# Changing a nanobody against Drosophila staphylococcal nuclease domain-containing protein 1

The target is the TNase-like domain of staphylococcal nuclease domain-containing protein 1 from Drosophila melanogaster.

Target sequence: NPVKAIIEHVRDGSTVRAFLLPDFHYITLMISGIRCPGVKLDADGKPDLSVKVPFADEARYYVETRLLQRDVEIRLESVNNSNFIGTILYPKGNIAESLLREGLAKCVDWSMAVMKTGTDKLRAAERFAKEKRLRQWQD

Starting nanobody, numbered sequentially rather than by an antibody scheme: QVQLQESGGGLVQAGGSLRLSCTTSGFTSLLEVNSWFRQAPGEEREFVGAIIWKLGLTDYADSVKGRFTISRDNAKNTFYLQMNSLKTEDTAVYYCAKSNRYRGKFSEDNYDYWGQGTQVTVSS

Modelled complex:
Amino acid sequence: NPVKAIIEHVRDGSTVRAFLLPDFHYITLMISGIRCPGVKLDADGKPDLSVKVPFADEARYYVETRLLQRDVEIRLESVNNSNFIGTILYPKGNIAESLLREGLAKCVDWSMAVMKTGTDKLRAAERFAKEKRLRQWQD
Amino acid sequence: QVQLQESGGGLVQAGGSLRLSCTTSGFTSLLEVNSWFRQAPGEEREFVGAIIWKLGLTDYADSVKGRFTISRDNAKNTFYLQMNSLKTEDTAVYYCAKSNRYRGKFSEDNYDYWGQGTQVTVSS
Repeated sequence: NPVKAIIEHVRDGSTVRAFLLPDFHYITLMISGIRCPGVKLDADGKPDLSVKVPFADEARYYVETRLLQRDVEIRLESVNNSNFIGTILYPKGNIAESLLREGLAKCVDWSMAVMKTGTDKLRAAERFAKEKRLRQWQD
Repeated sequence: QVQLQESGGGLVQAGGSLRLSCTTSGFTSLLEVNSWFRQAPGEEREFVGAIIWKLGLTDYADSVKGRFTISRDNAKNTFYLQMNSLKTEDTAVYYCAKSNRYRGKFSEDNYDYWGQGTQVTVSS
């Protein structure tokens, strides 16, 4: 069953921090099925801020403007060490599908494998962005 | 008062199976966690696996993935460790543990309550 949550912070387009209601547990959540462009890491695993990643800021902004400070529902699908993997549901549906249709995310097979339903819609959204050559698919 | 009690330990041949049980108390929080740890003689206690009770989500140490399964029975306030394809290196005292909340890691320091332990011995 989905859990009500409040998105407190958006790290990048595919990673957020949220309070799970009603207990207000503060978690890190990776959005199931996708990966958005994000900050590059150096050899030590630390952010390399000297590297600009195309569409990373746009993907983050897309999620911020739609989810930040809003009540959402989260379907928690997996846990790996300290991070949850789950689907975020907002008024227009699955945010992952929205990101994919815009060309701001790509499908990730291992992450889609934790989802019980909805992977076909993610693939269709990605295909739509590819056919329209949107953002990450423009070349 | 929270009390944890393990049962089901014993002697088993390598390749065999054994099921441990841990009776615990009811749960009120979304992210309360039950886990299994084990300690071999002369070794530090190590994480085996965990279940986030209300969500049914599990995670396992790499050394037992695919061989061990955690499940729960809400009506009996009991969770289980099903151990298959046992190896001699699985020989240890197995402990169940409970945390009142998930604190981001399954490290030993994050657990509030511990059982007494049950011996599992895997012979070659």

All structures and binding effects described here are computed predictions, not experimental measurements.

## CDR3 beside target F84

The first mutant makes one change in the binder's CDR3, Y102W, where the tyrosine rests against target F84. The change is predicted to improve binding, and this mutant becomes the parent sequence, the design on which further changes are built and judged.

W102 keeps the contact with target F84 and adds target S82. Elsewhere, binder L57 reaches target E77, while binder R101 stops packing against target H25. The larger indole ring probably covers this patch more fully.

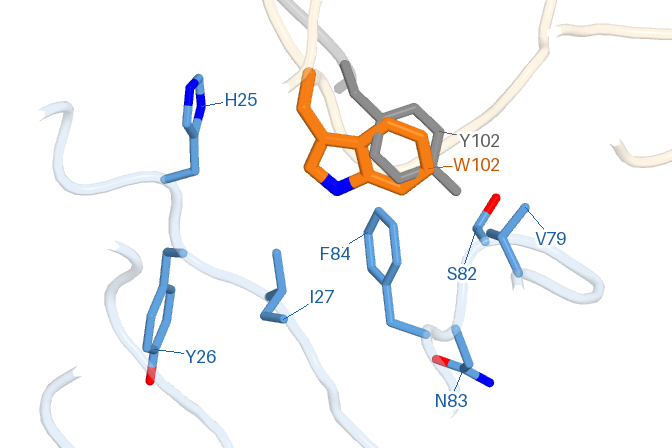
Y102W near target Y26, I27, S82 and F84, with the old side chain in gray, the new one in orange and target residues in blue. Each close-up shows one of several predicted models, with close polar atoms joined by dashes; only those that persist from model to model count as bonds in the text.

## CDR1 near target H25 and CDR2 near target N81

The next mutant combines S29Y, L31W and D59Q. In the parent sequence, S29 hydrogen-bonds to target H25, and L31 nestles against target L20, H25 and F84. D59 lies against target V79 and hydrogen-bonds to the backbone of target N81.

The predicted effect is strongly negative, and the changes are dropped. The mutant cannot be placed reliably on the target, so there are no new contacts to interpret. Tryptophan may be too bulky for the leucine's site, but any of the changes could contribute.

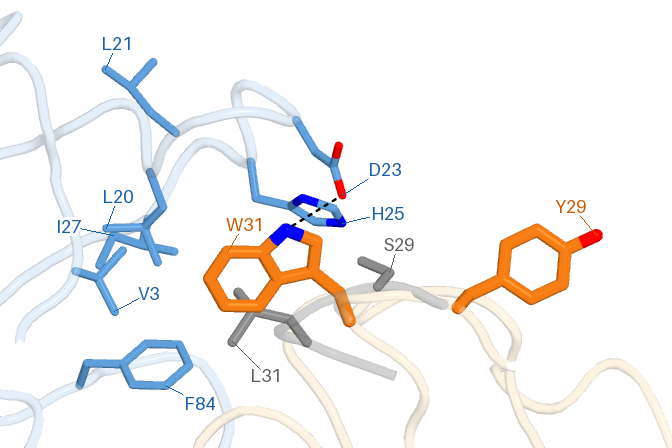
L31W and S29Y, with target V3, L20, D23, H25 and F84.

L31Q, D59N and K105S come next. They replace the leucine on target L20, H25 and F84, the aspartate at target V79 and N81, and a CDR3 lysine that grazes target S82. This set is predicted to impair binding severely and is not kept.

Q31 touches and hydrogen-bonds to target H25 but leaves L20 and F84. N59 only skims target V79, N80 and N81, while S105 meets target N81. Binder L30 also loses target V3, and W102 loses target S82. A polar amide plausibly makes a poor substitute for leucine on a hydrophobic patch, although its effect is not isolated.

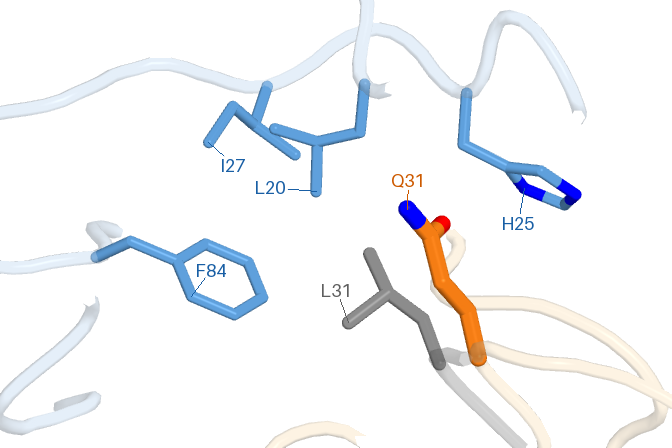
L31Q among target L20, H25, I27 and F84.

Another mutant pairs L30Y with F106I. Binder L30 sits on target V3 and L20, while F106 brushes target V79 and S82. The pair is predicted to be harmful, so the parent sequence stands.

Y30 keeps the leucine's partners and adds a backbone hydrogen bond to target D23, but I106 has no lasting contact. Binder W102 gains contacts, including target I27 and V79, as L57 loses target L76 and F84 and S29 loses its bond to target H25. The losses may outweigh the gains, which is a reason to look beyond the changed residues.

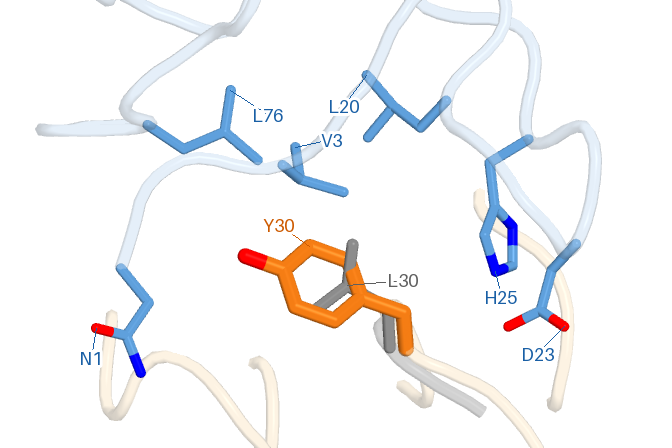
L30Y with target V3, L20, D23, H25 and L76.

S29K and D59S replace the binder side chains that hydrogen-bond to target H25 and to the backbone of target N81, respectively. Together they are predicted to be harmless, but they offer no clear gain and are not carried forward.

K29 lies against target D23, and S59 makes only faint contact with target V79 and N81. Binder W102 picks up target V79, while G104 loses a backbone hydrogen bond to target S82. Neither of the replaced side chains' hydrogen bonds appears indispensable here.

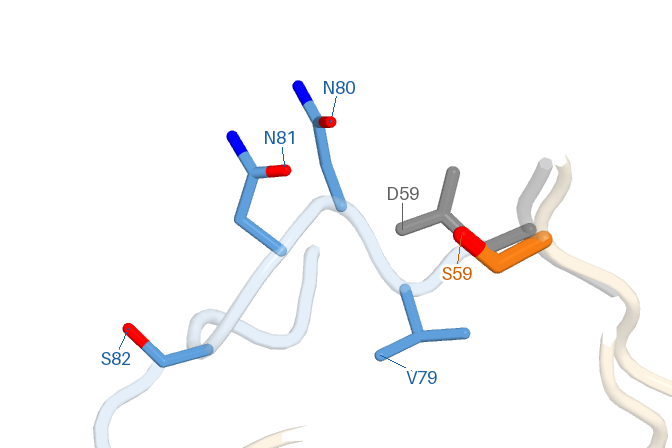
D59S beside target V79, N80, N81 and S82.

D59L alone puts a hydrocarbon in place of the aspartate that touches target V79 and bonds to the N81 backbone. Its predicted effect is negative, and the aspartate stays.

L59 settles against target S78 and V79, and the surrounding contacts shift. Despite some gains, binder L30 loses target V3, I52 loses target F84 and L57 loses target S78. Since the serine mutant gives up the same hydrogen bond without a predicted penalty, the likelier cost is that leucine disturbs how the binder sits.

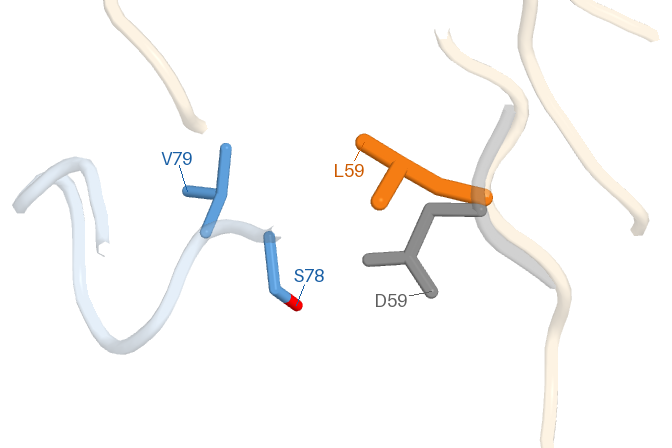
D59L with target S78 and V79, the old binder superimposed on the new pose.

## The binder loops around target D23 and S82

The following mutant carries S29N, S99A and F106Y. Binder S29 hydrogen-bonds to target H25, S99 has no stable target contact, and F106 lightly touches target V79 and S82. The combination is predicted to be helpful and joins Y102W in the parent sequence.

N29 only brushes target D23 and H25, A99 stays off the target, and Y106 now rests on target S82. Binder D59 adds packing with target N81 and a hydrogen bond to the S82 backbone, and the binder's framework residue K65 bonds to target N80. A closer polar fit around this target loop may explain the gain, though no single change can be credited.

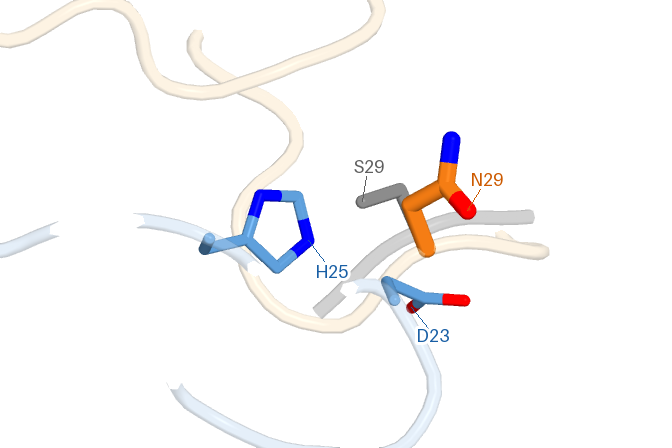
S29N next to target D23 and H25.

N29G, N34M and S107G are then made together. Binder N29 grazes target D23 and H25, whereas N34 and S107 have no persistent target partner. The mutant is predicted to impair binding and is set aside.

None of the new residues holds a target contact, and the rest of the interface is unchanged, so contacts do little to explain the result. Greater loop flexibility or altered packing within the binder could be responsible.

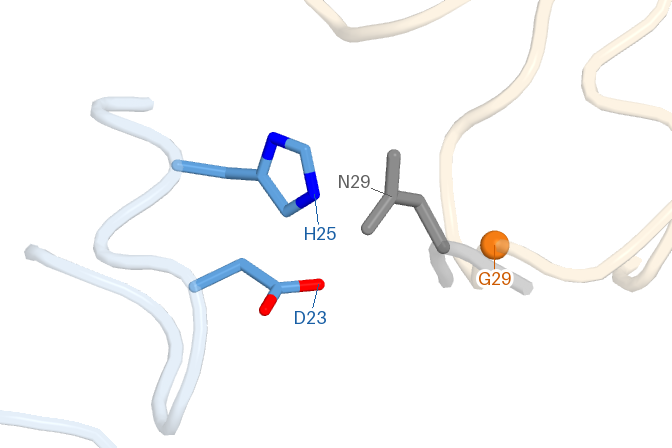
N29G, shown with target D23 and H25.

The next mutant has just N29G and S107G, again replacing the asparagine near target D23 and H25 and the serine outside the interface. The predicted effect is negative, and the parent sequence is retained.

G29 skims target D23. Binder L31 loses target L20 and F84, although L30 gains target L20. N34M is evidently not needed for a penalty, and the glycines together may loosen the loops that present the contact residues.

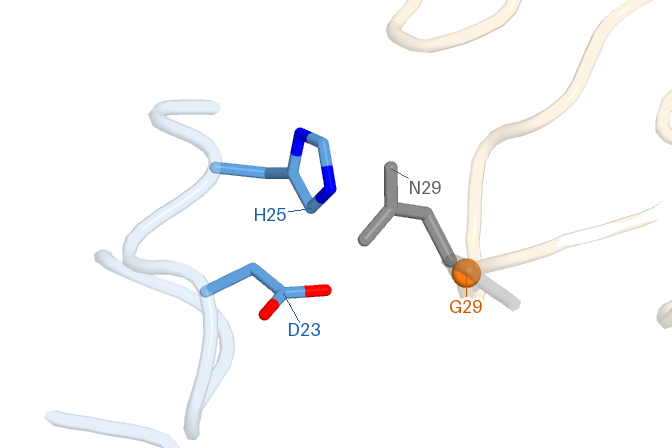
N29G in the neighborhood of target D23 and H25.

## CDR1 and CDR3 across target D23 to I27 and F84

L31Q, T58M and W102Y alter all three binding loops. L31 contacts target L20, H25 and F84, T58 just reaches target V79, and W102 covers target S82 and F84. This mutant is predicted to be harmful and is discarded.

Q31 leaves the hydrophobic patch for target D23, and M58 remains marginal. Y102 touches target H25, Y26, I27 and F84, with backbone hydrogen bonds to H25 and Y26. Binder L30 loses target V3, and R101 loses a bond to the backbone of target D23. The new interactions apparently cannot replace the packing of leucine and tryptophan, though the effects are entangled.

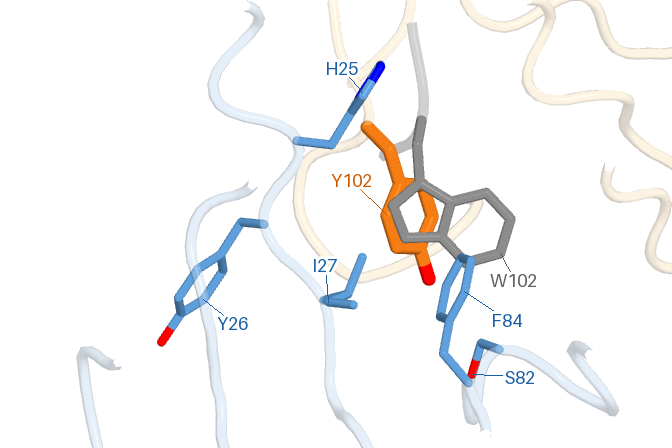
W102Y with target H25, Y26, I27, S82 and F84.

N29F places an aromatic ring where the binder's asparagine lightly meets target D23 and H25. Predicted binding is about the same, so N29 stays.

F29 leans on target D23. Binder L30 gains target L20, and the backbones of L30 and L31 hydrogen-bond to target D23 and H25, respectively. These extra contacts bring no evident benefit, suggesting that position 29 has room to spare but little to offer.

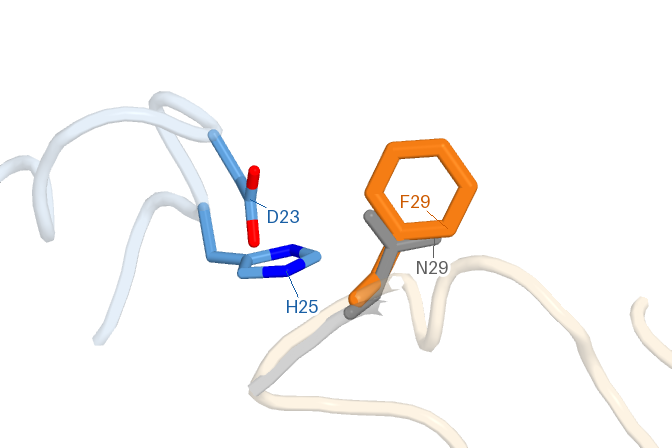
N29F alongside target D23 and H25.

N29G by itself removes that same side chain from beside target D23 and H25. It is predicted to be harmless, and the parent sequence is unchanged.

G29 makes no lasting contact, and the other contacts hold. By comparison, the earlier penalty for the glycine pair probably comes from S107G, either alone or in combination with N29G.

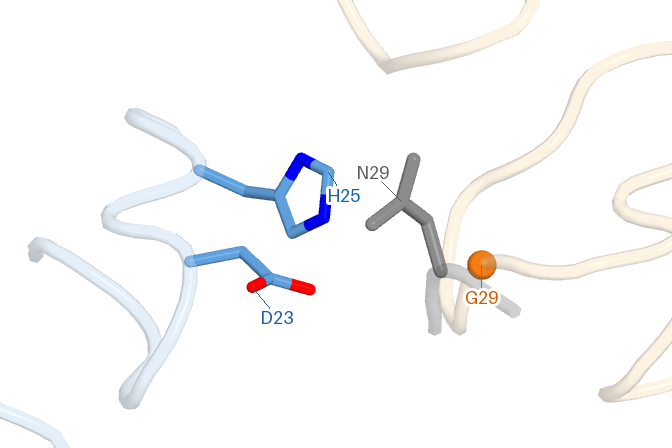
N29G near target D23 and H25.

S107T adds a methyl group to a CDR3 serine with no regular target contact. The predicted effect is neutral, and serine is kept.

T107 also stays clear of the target. Binder D59 stops packing against target N81 and K65 loses its bond to target N80, apparently at little cost. Threonine may preserve a loop shape that glycine would relax.

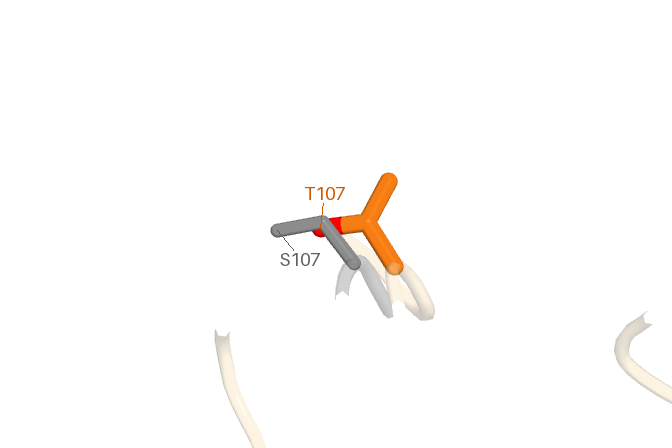
S107T, with no target residue close enough to be drawn.

W102Y on its own returns tyrosine to the position where tryptophan lies over target S82 and F84. The change is predicted to impair binding greatly, so W102 remains.

Y102 touches target I27, S82 and F84 and hydrogen-bonds to the S82 backbone, while binder N29 gains a bond to target H25. These contacts do not account for so large a loss. Still, the swap favors tryptophan in both directions, perhaps because its broader ring buries more nonpolar surface.

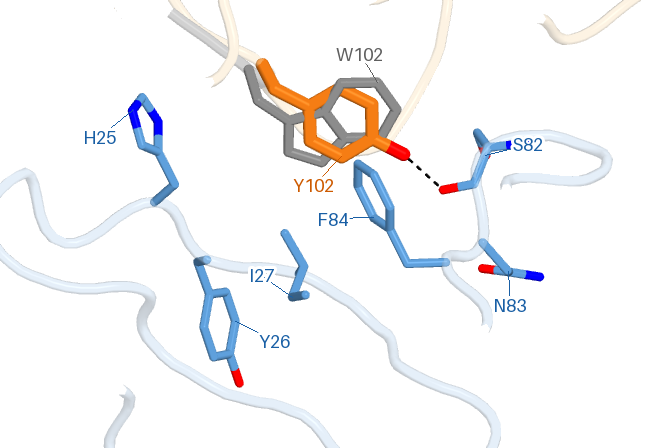
W102Y among target H25, Y26, I27, S82, N83 and F84.

## The CDR3 residues flanking binder W102

N100L and K105D change two CDR3 residues, neither of which consistently touches the target in the parent sequence. The predicted effect is positive, and both enter the parent sequence.

L100 remains off the target, and D105 only grazes target S82. Binder L57 loses target F84, and G104 loses its backbone bond to target S82. The contacts do not explain the gain, which might arise from the loop's shape or charge and cannot be assigned to either change.

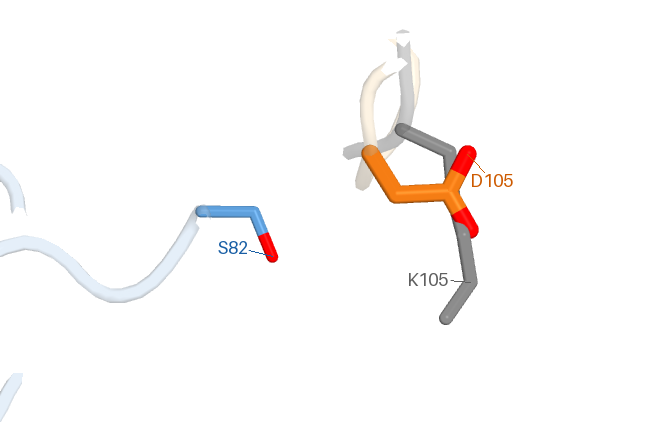
K105D beside target S82.

N29F, N34L and D105S follow. Binder N29 brushes target D23 and H25, N34 lies outside the interface, and D105 skims target S82. The set is predicted to be harmless without being helpful, and it is not adopted.

F29 rests on target D23, while L34 and S105 engage the target no more than their predecessors. Binder L31 gains a backbone bond to target H25, but K65, R101 and W102 lose hydrogen bonds to target N80, F24 and Y26, respectively. The changed positions may be tolerant, or opposing effects may cancel.

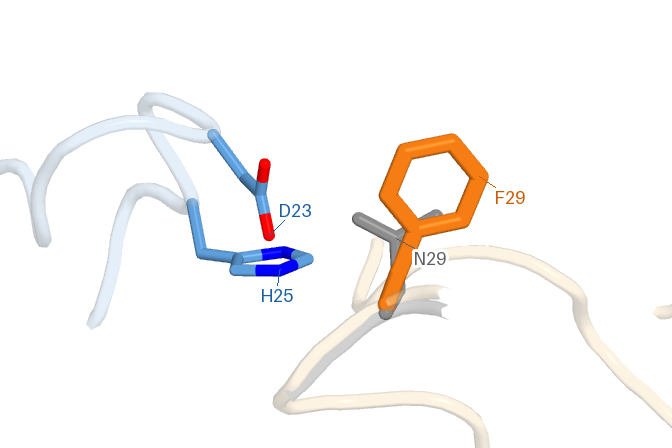
N29F with target D23 and H25 nearby.

R101S and Y106T shorten two CDR3 side chains. R101 hydrogen-bonds to the backbones of target D23 and F24 and lies along H25, while Y106 rests on target S82. The pair is predicted to impair binding and is left out.

S101 has no stable contact, and T106 just reaches target N81 and S82. Some contacts form elsewhere, but binder D59, K65 and W102 lose hydrogen bonds to target S82, N80 and Y26, respectively. The short side chains probably cannot span the gap to the target, though either change could dominate.

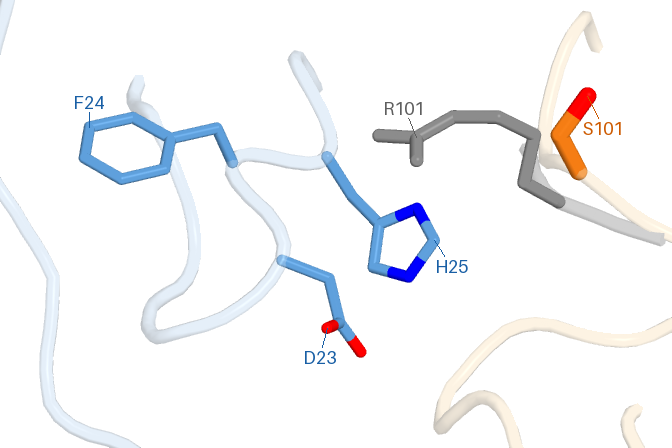
R101S facing target D23, F24 and H25.

## The interface as a whole

The best design carries S29N, S99A, N100L, Y102W, K105D and F106Y, which together are predicted to improve binding greatly over the starting nanobody.

Final sequence: QVQLQESGGGLVQAGGSLRLSCTTSGFTNLLEVNSWFRQAPGEEREFVGAIIWKLGLTDYADSVKGRFTISRDNAKNTFYLQMNSLKTEDTAVYYCAKALRWRGDYSEDNYDYWGQGTQVTVSS

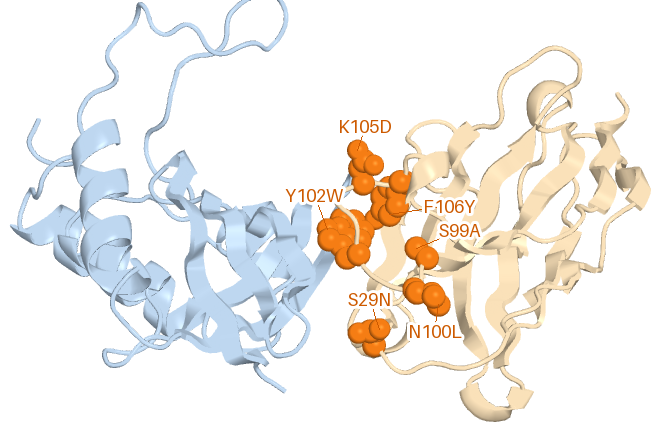
The final complex, with the target in pale blue, the binder in pale orange and side chains that differ from the start as orange spheres.

The predictions favor a binder that covers the hydrophobic face of the target's strands. In the confidently modelled final interface, binder L30 sits on target V3, L31 on target L20, H25 and F84, I52 on target F84, and L55 and L57 on target L76. The clearest preference is for tryptophan over tyrosine at binder position 102, where it spans target I27, S82 and F84 and bonds to the Y26 backbone. Leucine also appears favored at position 31, although its replacements only occur alongside other changes.

Around this core, the predictions favor polar side chains that reach the target's loops and backbone: binder R101 at target D23 and F24, D59 at target N81 and S82, and Y106 against target S82. Binder position 29 accepts anything tested alone, from glycine to phenylalanine, and L100 with D105 is favored as a pair despite minimal contact.

The changes to avoid in the binder are tyrosine at 102, leucine at 59, shortening 101 and 106 together, and glycines at both 29 and 107. With less certainty about the cause, the predictions also disfavor glutamine or tryptophan at 31 and L30Y combined with F106I. Extra hydrogen bonds alone are a poor guide to predicted binding on this surface.